Researcher: The surface in question is a patch of helix, loop and strand on a thioredoxin family protein from Shewanella, and the binder covering it is a nanobody.

Target: MLTGQLDSATLLAQEDYQASYQDYEPDAAGLAPLQQVTEPTELLVIQGTWCPDCVREVPRLIRIAEQLNGTVFKLSHIGVDRDKTDPAGLAGRYDFNRIPTILVLRQGVELGRIVERPQTSLEQDLVDILGL

Starting nanobody: EVQLVESGGGLVQPGGSLRLSCAASGFTFSHFYMSWVRQAPGKGLEWVAVINTDGGETDYVDSVKGRFTISRDNAKKSLYLQMNSLRAEDTAVYYCARGRYGGGGTILPGNGVRGQGTLVTVSS

Predicted starting complex, target first:
Amino acid sequence: MLTGQLDSATLLAQEDYQASYQDYEPDAAGLAPLQQVTEPTELLVIQGTWCPDCVREVPRLIRIAEQLNGTVFKLSHIGVDRDKTDPAGLAGRYDFNRIPTILVLRQGVELGRIVERPQTSLEQDLVDILGL
Amino acid sequence: EVQLVESGGGLVQPGGSLRLSCAASGFTFSHFYMSWVRQAPGKGLEWVAVINTDGGETDYVDSVKGRFTISRDNAKKSLYLQMNSLRAEDTAVYYCARGRYGGGGTILPGNGVRGQGTLVTVSS
């Protein structure tokens, strides 16, 4: 399992993450409002590479983020072990119980989050959190 | 269920001291950064202090540096705020919160704030 600060390329090198990534086509209708965002926004993902919900959702989020303006949306990843910790204590900086937790942040302030799975889709849940 | 219970507030004169406590349950306390945040009457939440998982790193909002000390006891699952040299502008409801809420912005409700808080009133 991978822990601590991770990048999307490292995660997609995991066979099961890659499979989920290849299987997902982002919804163009949900993407369109997100592509109009100009305010810098961080998507911070607390995840476990051992967790089936993370294996499903995080690769989908990576694929969505690739369709967005990379100077506007920053995707960051923190991997945790089965105790939901990492050696450097990075995940413990954030309030969470379940994984994946996708925090939507602007200037360090949380606007909202997606926990375990979206209510509708990742795209639409992000649209709702951002008030678009 | 995550529970955070604050205590130790009260009425105190300017220049006085108070020690706030926070009892945590329903989660592994030692895995999380902990913060104190406060809400003055008619104002938004303000971050006050943060402490890392073992207590080796702390940080404070500028207005309380040198006067307030955050600490924790992981064996007792407890967080503390020692407040010295209190001023009228320190009057607020104080909340403990799970996670790091540093950085000086307005804190959104529900982001780790779980308890009812404890009222600190600094008045002559």

How do they meet?

Modeller: The nanobody's CDR1 rests against target Gly92 and Arg93, while its Arg98 and Arg114 form salt bridges with target Asp95. Numbering is sequential along each chain, not by an antibody scheme. All structures and binding effects here are computed, not measured.

Researcher: With that as the baseline, what do the nanobody mutations Y33F and L108Y do?

Modeller: They are predicted to be very harmful. Phe33 lacks the hydroxyl with which Tyr33 hydrogen-bonds to target Arg93, and Tyr108 puts a larger ring where leucine lies against target Val109 and Glu110. The mutant has no reliable placement, and either change could be responsible.

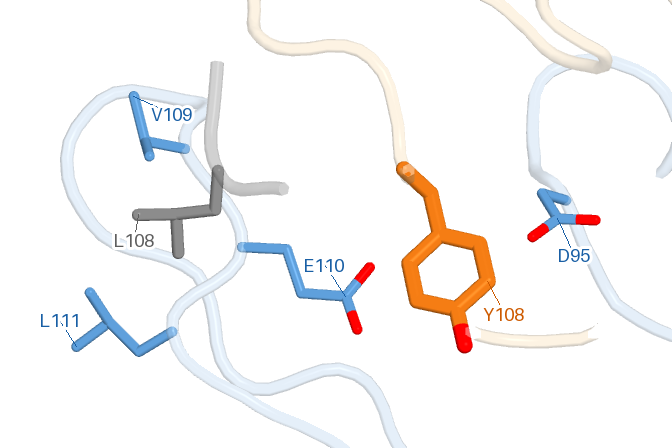
L108Y near target Val109 and Glu110, with the old side chain gray, the new one orange and target residues blue. Only one of the repeated predictions is pictured each time, with dashes for its possible hydrogen bonds; the text goes by what most predictions agree on, which may be fewer bonds.

Researcher: What about T106E in CDR3?

Modeller: By the model, this mutant is far less likely to bind. Thr106 only grazes target Val109, yet glutamate leaves no convincing complex. Its charge may be unwelcome near target Glu110.

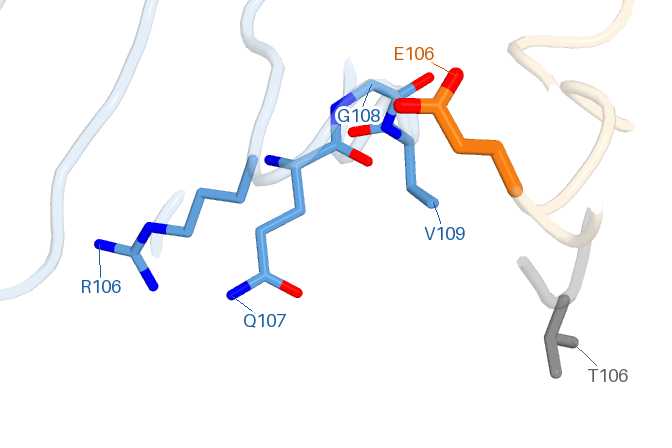
T106E beside target Gly108 and Val109.

Researcher: And R98N, Y101E and L108V together?

Modeller: The set is predicted to be very harmful. Asn98 cannot replace arginine's salt bridge to target Asp95, Glu101 brings negative charge near that same aspartate, and Val108 has less reach toward target Val109. Any of these could explain the uncertain docking.

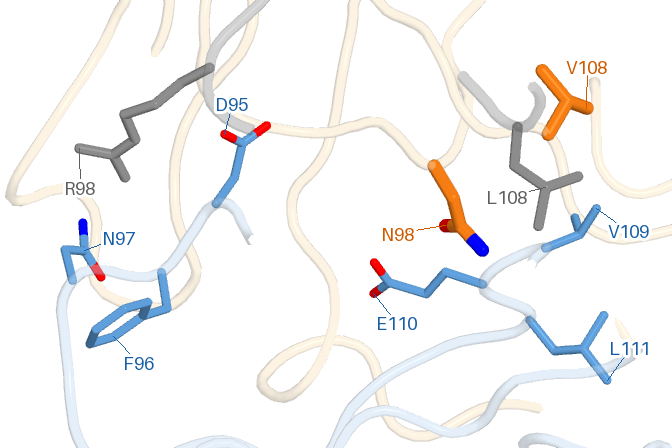
L108V and R98N with target Asp95, Asn97, Val109 and Glu110.

Researcher: How do Y33W, R100S and I107G fare?

Modeller: They are predicted to be helpful, and this mutant becomes the baseline. Trp33 keeps the backbone hydrogen bond to target Gly92 and still lies against Gly92 and Arg93, though tyrosine's bond to Arg93 goes. Ser100 gives up packing against target Arg93 but retains their backbone bond. Position 107 has no lasting contact before or after. A broader ring, or less positive charge beside Arg93, may help, but neither is tested alone.

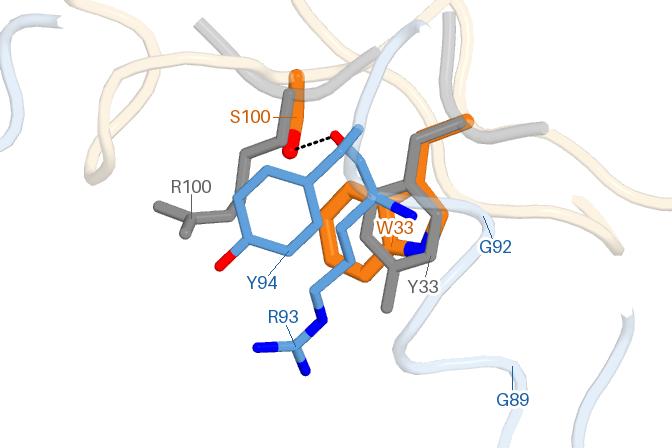
Y33W and R100S beside target Gly92 and Arg93.

Researcher: What happens with G103Y, L108F and G112S?

Modeller: Binding becomes much less likely, by the model. Gly103 has no regular partner, Leu108 touches target Val109 and Glu110, and the Gly112 backbone bonds to target Asp95. All three gain bulk, perhaps distorting CDR3, but the new contacts cannot be trusted.

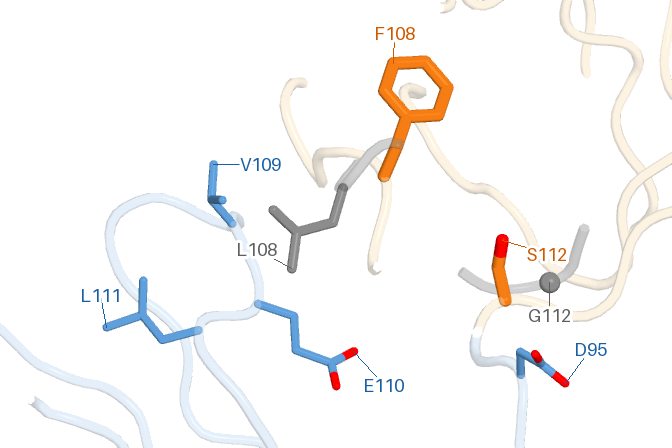
L108F and G112S near target Asp95, Val109 and Glu110.

Researcher: And F32D with Y101N?

Modeller: That pair is predicted to be very harmful. In the baseline, Phe32 covers target Gly92 and Phe96, while Tyr101 lies against target Tyr94 and Leu105 and hydrogen-bonds to Glu110. Small polar replacements probably forfeit that aromatic packing, and no clear binding mode emerges.

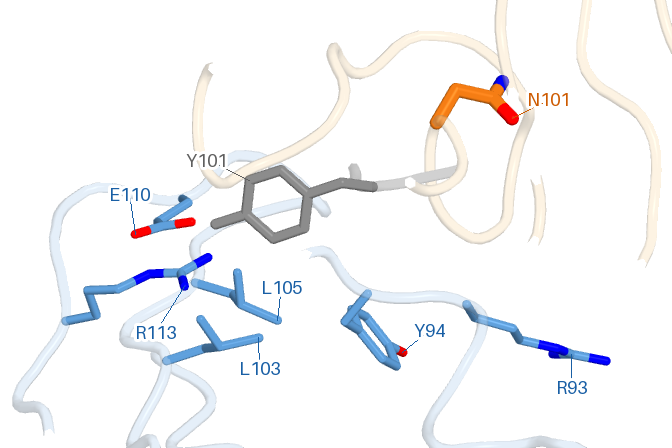
Y101N among target Tyr94, Leu105 and Glu110.

Researcher: What of H31N, S100Y and L108Y?

Modeller: The model makes this mutant far less likely to bind. It alters His31 against target Thr85, crowds a ring into position 100 beside target Arg93, and again enlarges Leu108. Without a dependable structure, their shares are unclear.

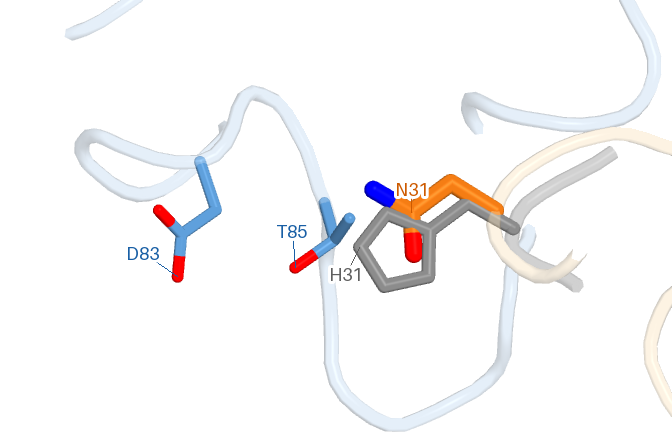
H31N near target Asp83 and Thr85.

Researcher: How about G56S and G103P?

Modeller: Together they are predicted to be helpful, and both join the baseline. Neither position holds a steady target contact before or after, and the bond from Gly112 to target Asp95 drops out, so contacts do not explain the gain. Proline might stiffen CDR3 usefully, but its effect is not separated from that of Ser56 in CDR2.

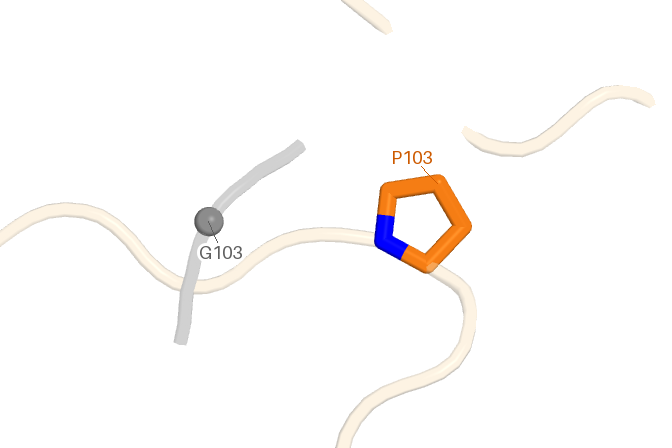
G103P, with no target residue close enough to draw.

Researcher: What does P109S do?

Modeller: It makes the nanobody more likely to bind, by the model, and is carried forward. Pro109 has no persistent contact, whereas Ser109 brushes target Glu110. Nearby, binder Gly107 gains a backbone hydrogen bond with target Gly108, suggesting that removing proline lets the loop settle against the target.

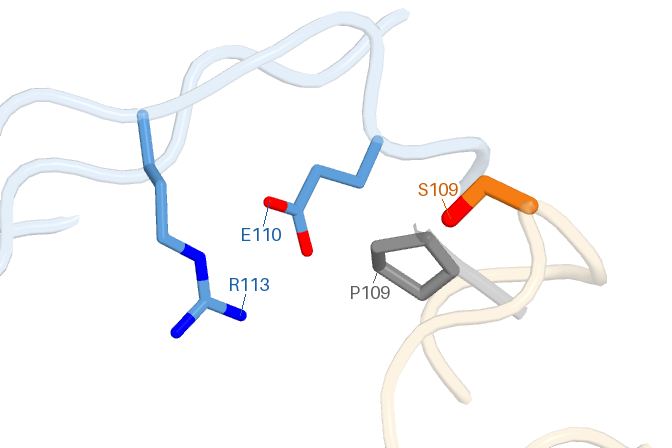
P109S near target Glu110 and Arg113.

Researcher: And H31N on its own?

Modeller: It is predicted to be harmful, though less so than the earlier triple containing it. Histidine and asparagine both rest on target Thr85, so the contacts offer little explanation. The ring may simply fit better.

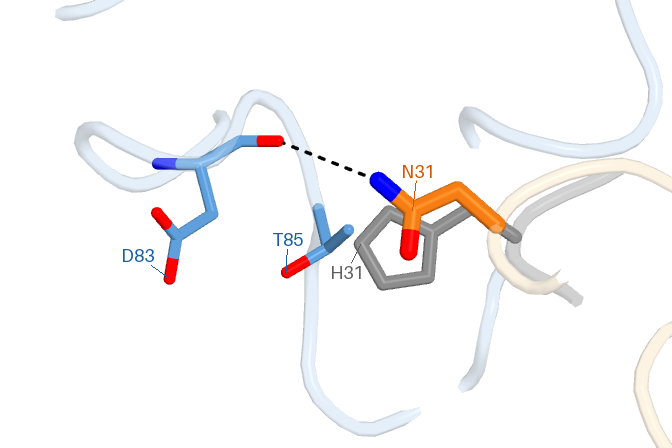
H31N beside target Asp83 and Thr85.

Researcher: What comes of W33Y with G105V?

Modeller: A large drop in the modelled likelihood of binding. Trp33 lies over target Gly92 and Arg93, and Gly105 skims target Gly108, but the mutant cannot be placed reliably. Tyrosine docks in the starting design, which casts suspicion on the bulk of Val105 without isolating it.

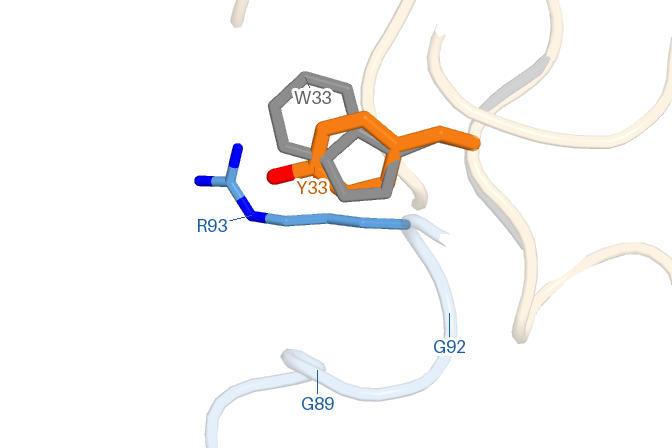
W33Y with target Gly89, Gly92 and Arg93.

Researcher: And F32A, N111F and G112P?

Modeller: These are predicted to be very harmful. Alanine removes the ring lying against target Gly92, Tyr94 and Phe96. Phe111 cannot supply asparagine's hydrogen bond to target Glu110. Proline constrains the backbone at 112, which in this baseline again bonds to target Asp95. Each could contribute to the unresolved docking.

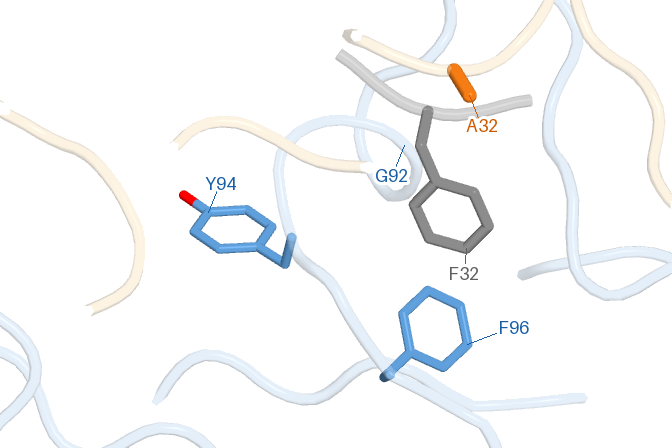
F32A among target Gly92, Tyr94 and Phe96.

Researcher: What about N111D?

Modeller: The mutant is much less likely to bind, by the model. Asn111 hydrogen-bonds to target Glu110, while Asp111 merely grazes target Asp95. Binder Thr106 shifts its packing from target Tyr94 to Glu110, and Gly107 loses its bond to target Gly108, although Arg98 gains packing against Asp95. Since the side chain's size hardly changes, repulsion from the target's acids is the likely cause.

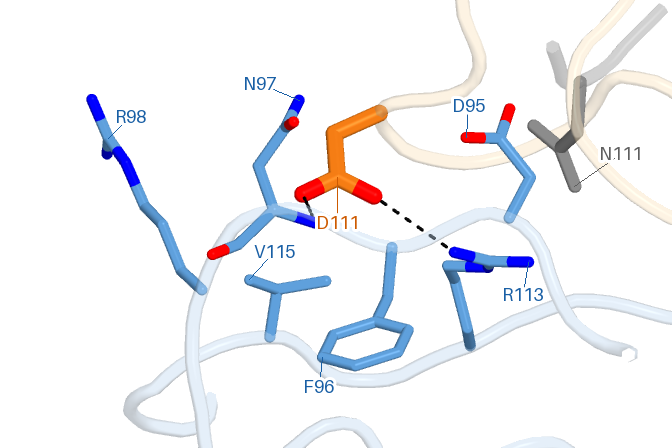
N111D near target Asp95, Asn97 and Arg113.

Researcher: How do R98F, S100D and G105D turn out?

Modeller: They are predicted to be very harmful. Phenylalanine cannot reproduce Arg98's salt bridge to target Asp95 or its hydrogen bonds to Asn97 and the Phe96 backbone. The aspartates add negative charge near an already acidic patch, possibly compounding the loss. No credible complex results.

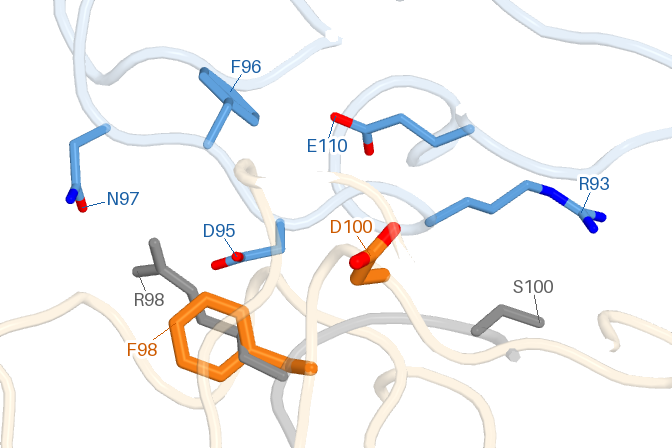
R98F and S100D with target Arg93, Asp95, Phe96 and Asn97.

Researcher: And G99Q, S100E and G104D?

Modeller: By the model, binding is far less likely. Both glycines lightly touch target Arg93, flanking Ser100's backbone bond to it. Larger side chains and added acids may disturb that close approach, though the mutant's own contacts are uncertain.

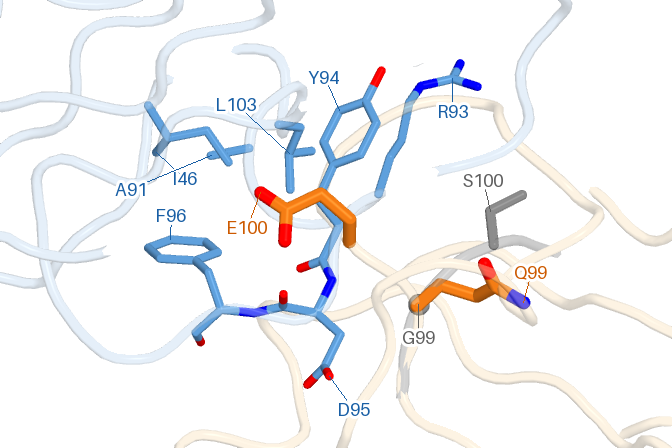
S100E and G99Q near target Arg93, Tyr94 and Asp95.

Researcher: Which design ranks highest overall?

Modeller: The one carrying Y33W, G56S, R100S, G103P, I107G and P109S, which the model rates far more likely to bind than the start.

Its sequence: EVQLVESGGGLVQPGGSLRLSCAASGFTFSHFWMSWVRQAPGKGLEWVAVINTDGSETDYVDSVKGRFTISRDNAKKSLYLQMNSLRAEDTAVYYCARGSYGPGGTGLSGNGVRGQGTLVTVSS

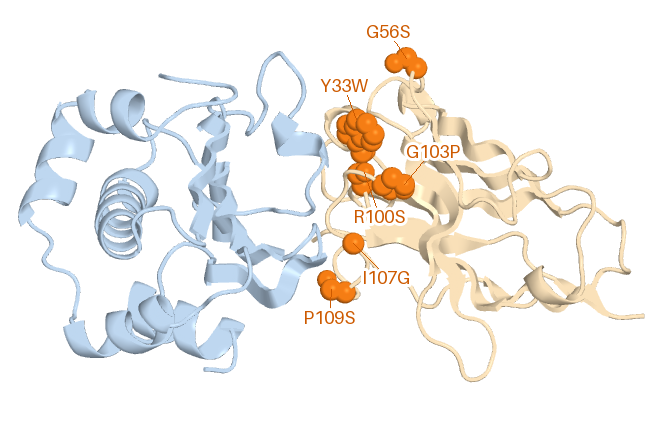
The whole final complex, with the target pale blue, the binder pale orange and side chains that differ from the start as orange spheres.

Researcher: What does this target want from a binder?

Modeller: The predictions favor aromatic rings at binder positions 32 and 33, covering the target stretch from Gly92 to Phe96, and histidine over asparagine at 31. Arginines at 98 and framework position 114 pair with target Asp95, while neutral Asn111 bonds to target Glu110.

They also favor a CDR3 that offers its backbone: Ser100 to target Arg93, Thr106 to Val109 and Glu110, Gly107 to Gly108, and Gly112 to Asp95. Serine rather than proline at binder position 109 appears to support that fit.

The clearest things to avoid are acids at binder positions 106 and 111. Replacing Phe32, Arg98 or Leu108, or enlarging Gly105 or Gly112, also looks unfavorable, though that evidence comes only from combined mutations.